The target was the bacterial co-chaperonin GroES.

Target sequence: MAYGVKHLAMLNIKPLGDRVLIEPLSEEDKSKQTKGGIFIPDTADKEKPQEGKVLAVGEGKRLENGTLVPITVKAGDKVLFSKYGPSEFKVDDKEYLIAKEEDILGIIQ

Starting binder sequence: SEYEREERNLIHEIVQTKKFVRYYKRKIRNGEDTPPNRRILRVNQRILRRKQARLAEVQRLVREERRRRGHQ

Computed backbone of the complex, before any changes:
Amino acid sequence: MAYGVKHLAMLNIKPLGDRVLIEPLSEEDKSKQTKGGIFIPDTADKEKPQEGKVLAVGEGKRLENGTLVPITVKAGDKVLFSKYGPSEFKVDDKEYLIAKEEDILGIIQ
Amino acid sequence: SEYEREERNLIHEIVQTKKFVRYYKRKIRNGEDTPPNRRILRVNQRILRRKQARLAEVQRLVREERRRRGHQ
Repeated sequence: MAYGVKHLAMLNIKPLGDRVLIEPLSEEDKSKQTKGGIFIPDTADKEKPQEGKVLAVGEGKRLENGTLVPITVKAGDKVLFSKYGPSEFKVDDKEYLIAKEEDILGIIQ
Repeated sequence: SEYEREERNLIHEIVQTKKFVRYYKRKIRNGEDTPPNRRILRVNQRILRRKQARLAEVQRLVREERRRRGHQ
């Protein structure tokens, strides 16, 4: 009971529309990015895609006819995303990202 | 232009997403046909299709921009 209370309890951000809330990889986890064999080793560090964990997703994209197309990824997915897309921000000294679903390159877990 | 930048970004992103699609297709063909792997493949294929569609639209807009500048 008590040991699970701190899980996401302090973060009350709800992304809207096609936005996705991502917790970026820590520096320790970044050193492990090269395992798995999917990662492109010839990519420059500045162009290297980033990993993160999806914390929350918006409701999806509303089409002109009113139809709601839900977001494809879900909370808990580990994703790779373009470093140029997401907006960075901090809450209580912890970094988070807001991204469009379009910024996601793929799911890896 | 903004569209030319987006075009370059999309080309790089598509290369990455194609690698994920191929990787999971191979896993499934080689016996790792599991519900998680099938979901990952389906989602990555959808991401790929969205990026390819956007690239085609962006390329059309770049050509249109160049025609207006080069033919006006």

Every structure and binding outcome described here was computed, and none was measured in an experiment.

## Mutant 1: Arg50→Tyr

Arg50, on the binder's second helix, formed a salt bridge with target Glu101. Swapped into the starting design, tyrosine severely impaired predicted binding. The mutant could not be placed reliably on GroES. Losing the positive charge and adding a rigid ring probably both contributed.

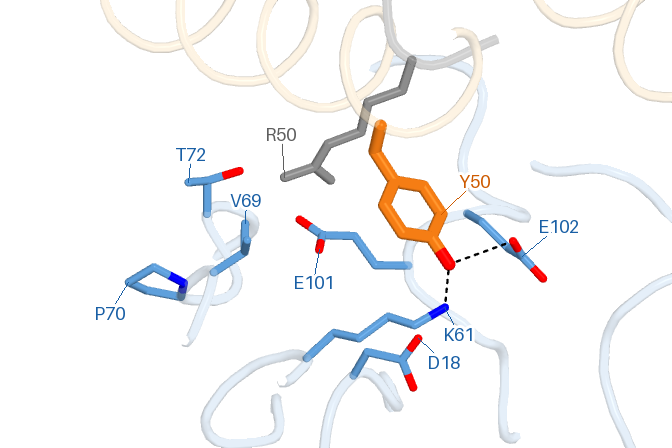
Arg50→Tyr near target Val69, Pro70, Thr72 and Glu101, with the old side chain gray, the new one orange and target residues blue. In every panel, a dashed line is a polar contact in that particular model; the description keeps to bonds found in a majority of the models.

## Mutant 2: Thr17→Leu

Thr17, on the binder's first helix, hydrogen-bonded to the backbone of target Leu105. With leucine there, predicted affinity worsened. No dependable binding geometry emerged, but leucine has no hydroxyl, so the loss of that hydrogen bond was a likely cause.

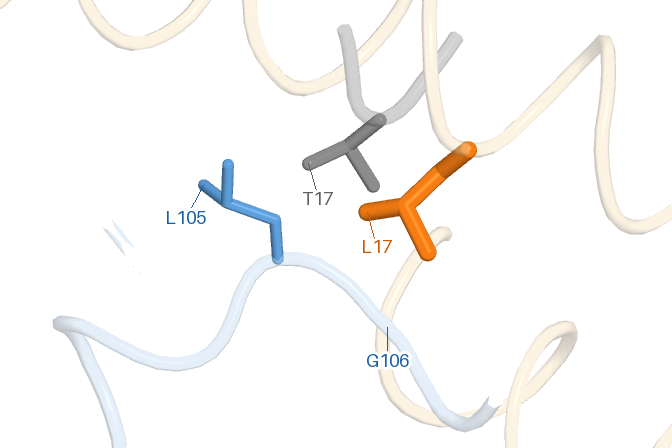
Thr17→Leu beside target Leu105 and Gly106.

## Mutant 3: Ile40→Phe

The binder's Ile40, on helix 2, rested against target Ile107 and Gln109. With phenylalanine, the modelled association deteriorated sharply. The binder's placement became uncertain, perhaps because the ring needed more room than the gap between helix and target offered.

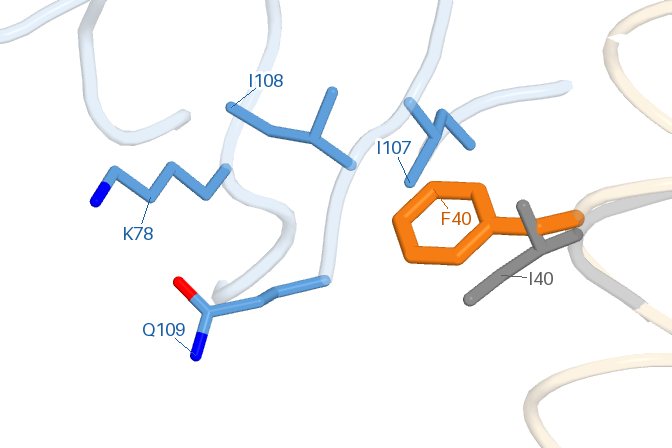
Ile40→Phe, overlaid on the earlier design's pose, with target Ile107, Ile108 and Gln109.

## Mutant 4: Val43→Tyr

Val43, one turn further along binder helix 2, touched target Thr72 and Ile107. The predictions placed the tyrosine mutant far below the running best. It had no well-defined bound position, and a large ring with a polar tip was probably a poor fit for the space valine had filled.

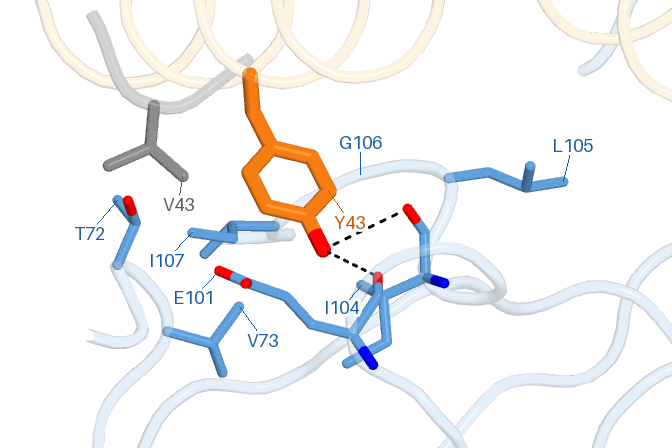
Val43→Tyr among target Thr72, Val73 and Ile107.

## Mutant 5: Glu13→Phe, Ile47→Thr and Arg50→Glu

On binder helix 1, Glu13 lay against target Leu105. On helix 2, Ile47 only grazed target Ile104, Leu105 and Gly106, while Arg50 paired with target Glu101. Together, the three mutations greatly weakened predicted binding and left no trustworthy complex. Putting a negative charge opposite Glu101 was an obvious suspect, although its effect could not be separated from the other two.

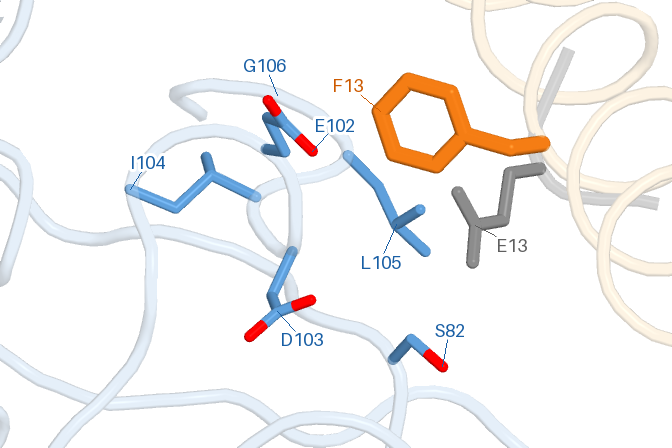
Glu13→Phe, overlaid on the earlier design's pose, near target Ser82, Glu102 and Leu105.

## Mutant 6: Glu6→His, Asn9→Arg and Tyr23→Phe

All three positions lay on binder helix 1. Glu6 and Asn9 had no lasting contact with GroES, while Tyr23 touched target Ile38. Predicted affinity improved, and this mutant became the running best.

None of the new side chains held a steady contact, but binder Arg54 gained a salt bridge with target Glu102. A more positive binder may have suited the acidic stretch from target Glu101 to Asp103, though no single mutation could be credited.

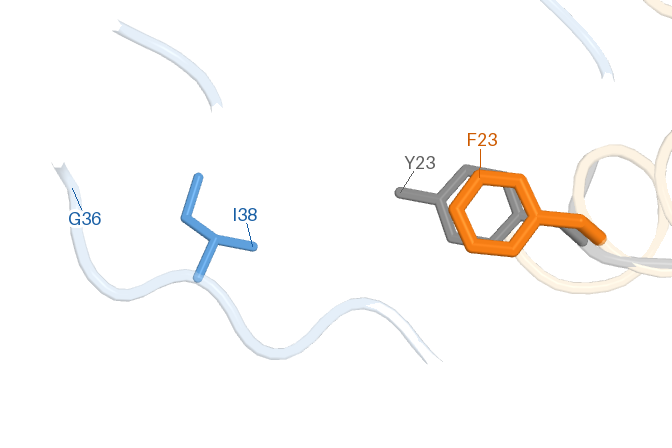
Tyr23→Phe beside target Gly36 and Ile38.

## Mutant 7: Arg46→Lys

Arg46, on binder helix 2, leaned on target Thr72. With lysine, the modelled association seemed to hold. Lysine made the same contact, suggesting that either long, positive side chain could serve. The running best kept its arginine.

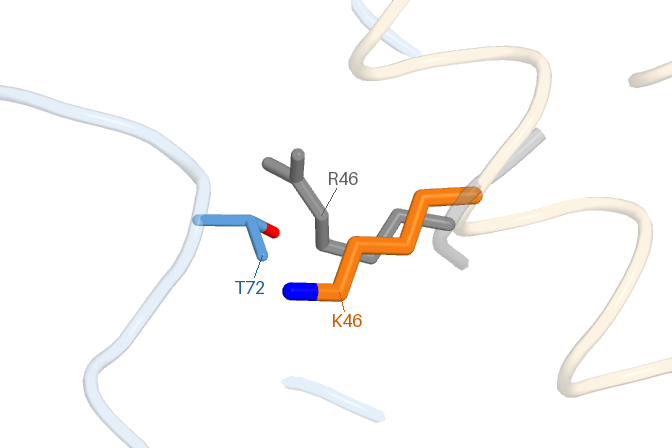
Arg46→Lys next to target Thr72.

## Mutant 8: Asn44→Gly

Asn44, on binder helix 2, sat against target Gly106 and hydrogen-bonded to the backbone of target Ile107. Glycine put computed binding far below that of the running best, with no reliable docking arrangement. Removing the side chain presumably cost the hydrogen bond, and glycine's flexibility may also have loosened the helix.

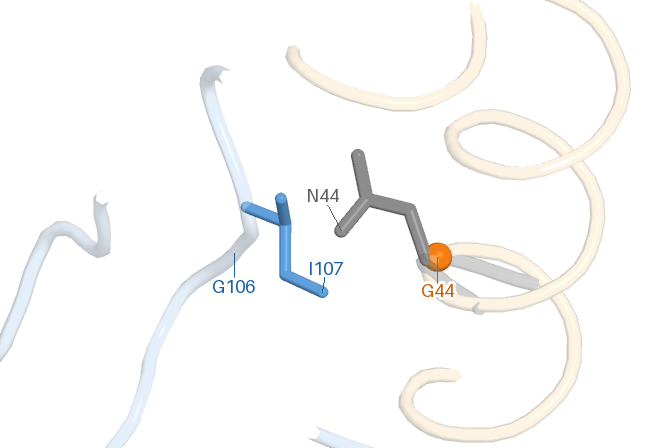
Asn44→Gly, overlaid on the earlier design's pose, with target Gly106 and Ile107.

## Mutant 9: Arg39→Met

Arg39, on binder helix 2, formed a salt bridge with target Asp77 and lay against target Lys74 despite their like charges. Introducing methionine badly impaired predicted binding, and the complex became uncertain. A neutral side chain gives up both the attraction and the repulsion, so the result suggested that pairing with Asp77 outweighed the cost of approaching Lys74.

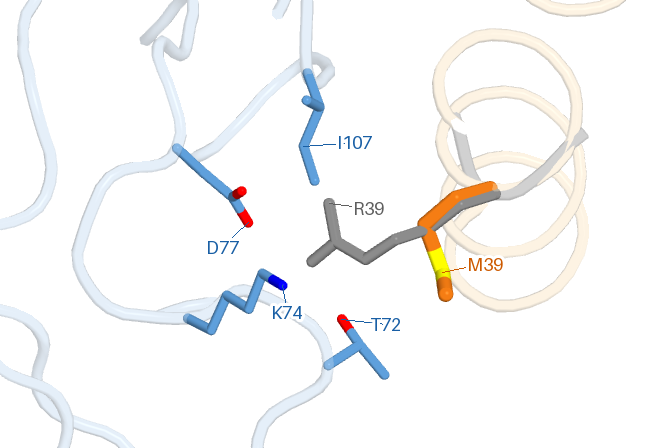
Arg39→Met, overlaid on the earlier design's pose, near target Lys74 and Asp77.

## Mutant 10: Ile40→Ala

The binder's Ile40 still contacted target Ile107 and Gln109 from helix 2. With alanine, predicted affinity improved greatly, and the mutation was carried forward.

Alanine kept both contacts. Over on helix 1, binder Phe20 and Phe23 now reached target Ile38, and binder Tyr24 gained a hydrogen bond to the backbone of target Gln109. Given the poor result with phenylalanine at position 40, a small side chain probably let both helices settle more snugly on the target.

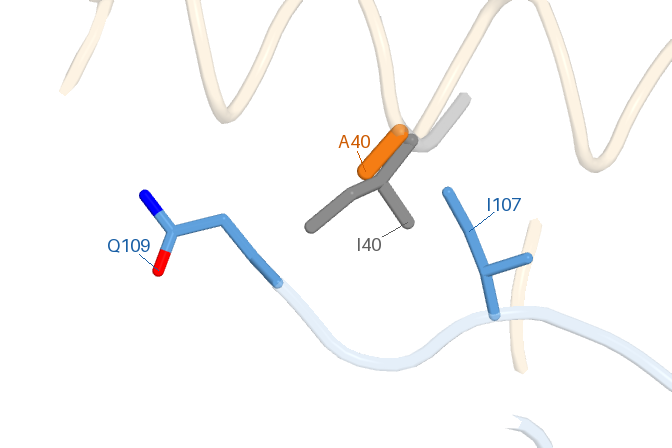
Ile40→Ala beside target Ile107 and Gln109.

## Mutant 11: Phe23→Tyr

Phe23, on binder helix 1, touched target Ile38. With the original tyrosine restored, the predicted association appeared unchanged, and the running best kept phenylalanine. Either ring reached Ile38, so the hydroxyl seemed to matter little, at least in this background.

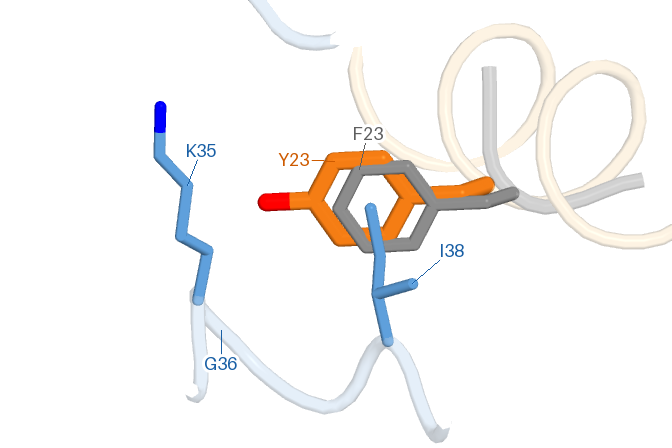
Phe23→Tyr near target Lys35, Gly36 and Ile38.

## Mutant 12: Arg50→Lys

Binder Arg50 supplied the salt bridge from helix 2 to target Glu101. The predictions placed lysine level with the running best, which retained arginine. Lysine preserved the bridge and added a hydrogen bond to target Thr72. A positive charge on a flexible chain therefore looked more important than arginine itself.

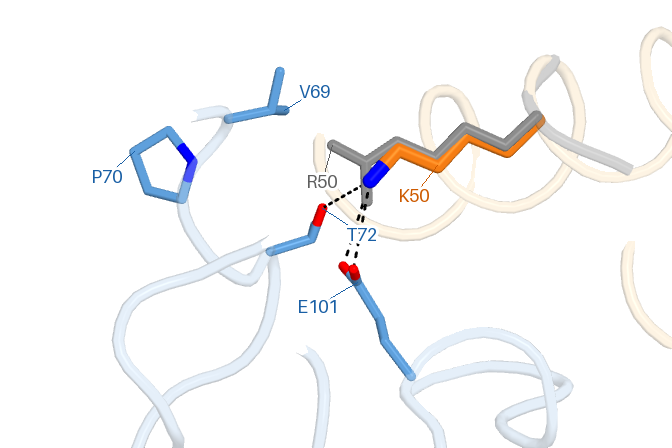
Arg50→Lys with target Thr72 and Glu101.

## Mutant 13: Gln16→Lys, Phe20→Tyr and Arg50→Lys

On binder helix 1, Gln16 touched the target's Ile40, and Phe20 nestled among target Ile38, Leu80, Gly106 and Ile108. Binder Arg50 paired with target Glu101. Swapped into the running best, the three mutations sharply reduced predicted binding, leaving no convincing bound structure.

Since Arg50→Lys alone had been tolerated, suspicion fell on the other two. Burying a tyrosine hydroxyl in a hydrophobic patch could have been costly, but Gln16→Lys was not ruled out.

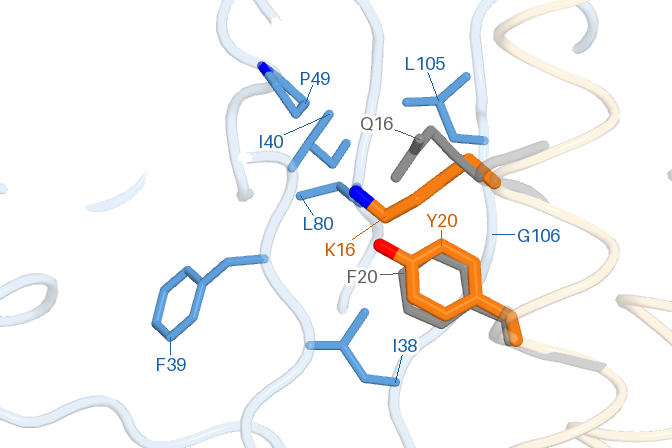
Phe20→Tyr and Gln16→Lys, overlaid on the earlier design's pose, among target Ile38, Ile40, Leu80 and Leu105.

## Mutant 14: Glu13→Gln

Glu13, on binder helix 1, rested on target Leu105. Computed affinity improved with glutamine, which joined the running best.

Gln13 kept that contact. Binder His6 gained a hydrogen bond to target Glu102, binder Leu10 came against the same residue, and binder Arg50 reached target Thr72. Meanwhile, binder Val43 and Lys51 lost their packing against target Thr72 and Leu105, respectively. Glutamine has nearly glutamate's shape without its charge, so it probably eased the helix's approach to target Glu102 and Asp103.

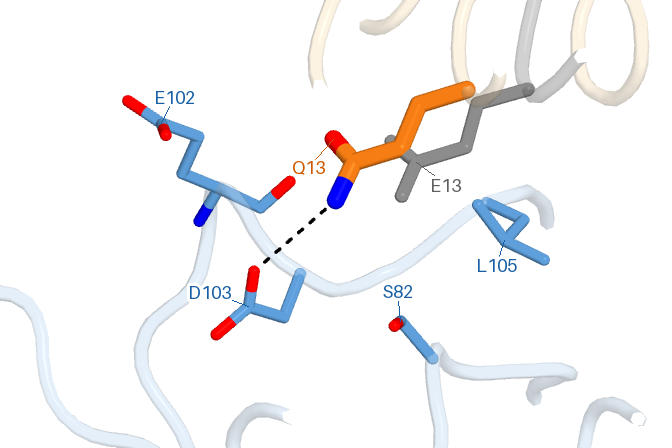
Glu13→Gln near target Glu102, Asp103 and Leu105.

## Mutant 15: Thr17→Leu

In the running best, Thr17 on helix 1 both touched target Leu105 and hydrogen-bonded to its backbone. With leucine, the modelled association deteriorated severely. The packing survived, but the hydrogen bond did not. Binder His6 and Leu10 also let go of target Glu102, and binder Arg50 lost a hydrogen bond to the backbone of target Pro70. As in mutant 2, hydrophobic bulk seemed unable to replace a small polar anchor.

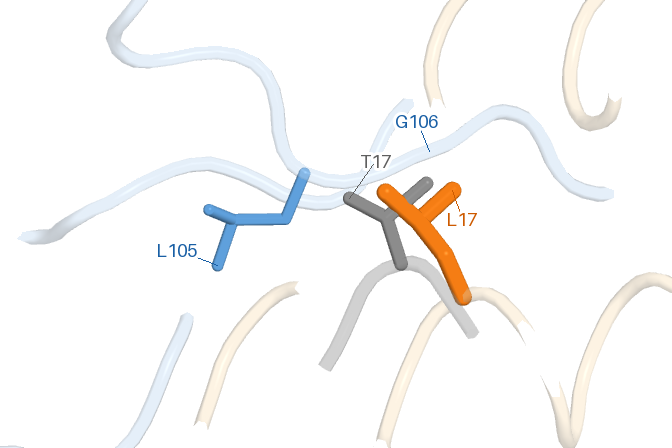
Thr17→Leu with target Leu105 and Gly106.

## Mutant 16: Val43→Ala

Val43, on binder helix 2, now contacted target Ile107. Alanine fell far below the running best in predicted binding, and its placement on GroES was unresolved. Trimming valine may have left a cavity. Since tyrosine had also fared badly, this position seemed to need an intermediate size.

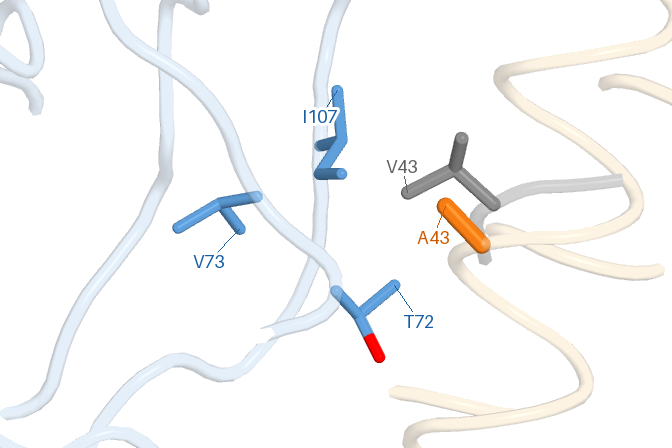
Val43→Ala beside target Thr72, Val73 and Ile107.

## Mutant 17: Arg50→Met

From helix 2, binder Arg50 paired with target Glu101, touched target Thr72 and hydrogen-bonded to the backbone of target Pro70. Substituting methionine impaired predicted binding.

Methionine lay against Glu101 but made neither polar interaction. Binder Val43 and Lys51 regained their contacts with target Thr72 and Leu105, while binder His6 and Leu10 lost theirs with target Glu102. A flexible, neutral chain apparently filled the space but did only part of arginine's job.

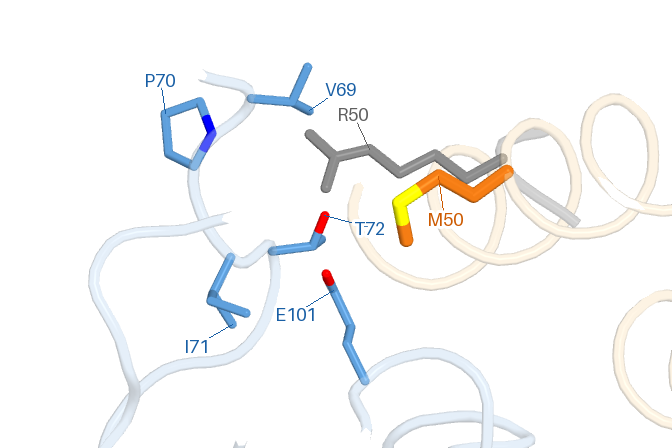
Arg50→Met near target Pro70, Thr72 and Glu101.

## Mutant 18: Arg39→Pro, Val43→Leu and Arg50→Ala

Along binder helix 2, Arg39 engaged target Lys74 and Asp77, Val43 met target Ile107, and Arg50 reached target Pro70, Thr72 and Glu101. With all three replaced, expected affinity worsened greatly, and no clear binding mode remained. Two salt-bridging side chains were gone, proline could have distorted the helix, and leucine may have fitted poorly. Their separate effects were unknown.

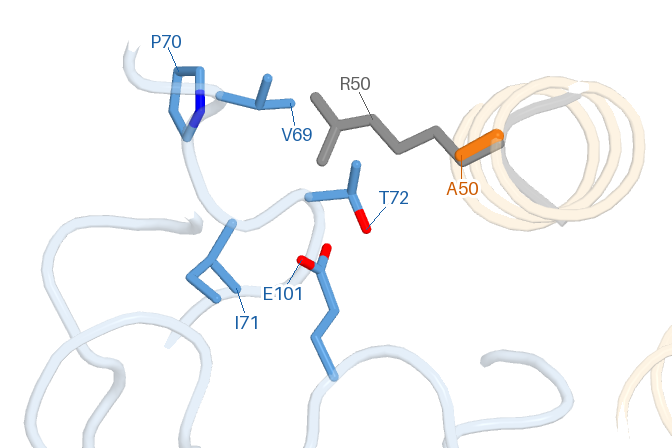
Arg50→Ala, overlaid on the earlier design's pose, with target Pro70, Thr72 and Glu101.

## Mutant 19: Arg50→Phe

Binder Arg50 linked helix 2 to target Pro70, Thr72 and Glu101. With phenylalanine, the computed association deteriorated steeply. The ring only brushed target Val69, Thr72 and Glu101. Binder Val43 regained its contact with target Thr72, but binder Leu10 lost touch with target Glu102. Like tyrosine, phenylalanine probably lacked both the charge and the flexibility this site favored.

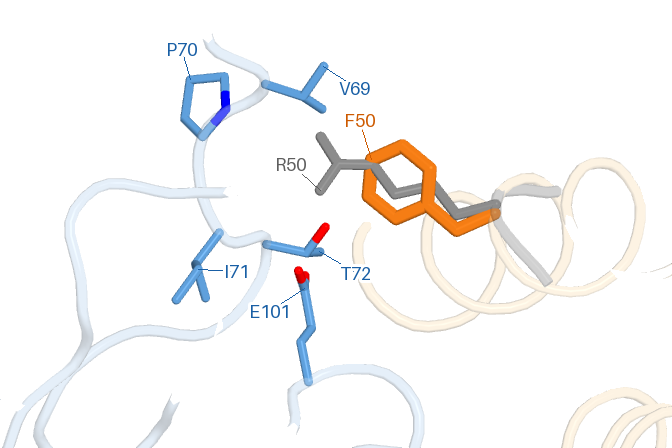
Arg50→Phe among target Val69, Thr72 and Glu101.

## The best design

Mutant 14 was the best overall, with predicted binding far better than that of the starting design and a confidently modelled interface. It carried Glu6→His, Asn9→Arg, Glu13→Gln, Tyr23→Phe and Ile40→Ala.

Final binder sequence: SEYERHERRLIHQIVQTKKFVRFYKRKIRNGEDTPPNRRALRVNQRILRRKQARLAEVQRLVREERRRRGHQ

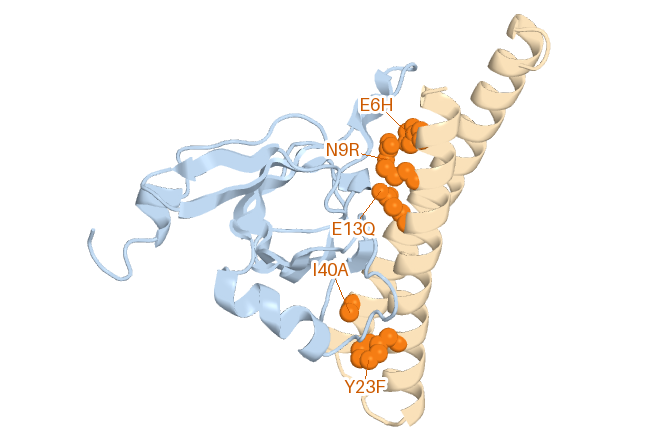
The whole final complex, with the target pale blue, the binder pale orange and the side chains that differ from the start as orange spheres.

## What the predictions favored against GroES

The predictions favored two helices gripping the target's C-terminal stretch, from Ile104 to Gln109. Binder Thr17, Tyr24, Asn44 and Lys51 hydrogen-bonded to its backbone, and the mutations at 17 and 44 argued for keeping short polar side chains there.

Around those bonds, hydrophobic size had to match the space. The preferred binder had a small alanine at 40 and a medium-sized valine at 43, both against target Ile107. Its Phe20 lay in the patch around target Ile38 and Leu80, while position 23 accepted either phenylalanine or tyrosine.

The target's acidic residues were best met with positive or neutral partners. That meant binder Arg39 opposite target Asp77, arginine or lysine at 50 opposite target Glu101, and glutamine rather than glutamate at 13. Binder Arg54 added a salt bridge to target Glu102, and position 46 took either arginine or lysine.

By these predictions, the things to avoid in the binder were aromatic rings at 40, 43 or 50, shrinking Val43, removing the positive charge at 39 or 50, and giving up the hydrogen bonds that Thr17 and Asn44 made to the target's backbone.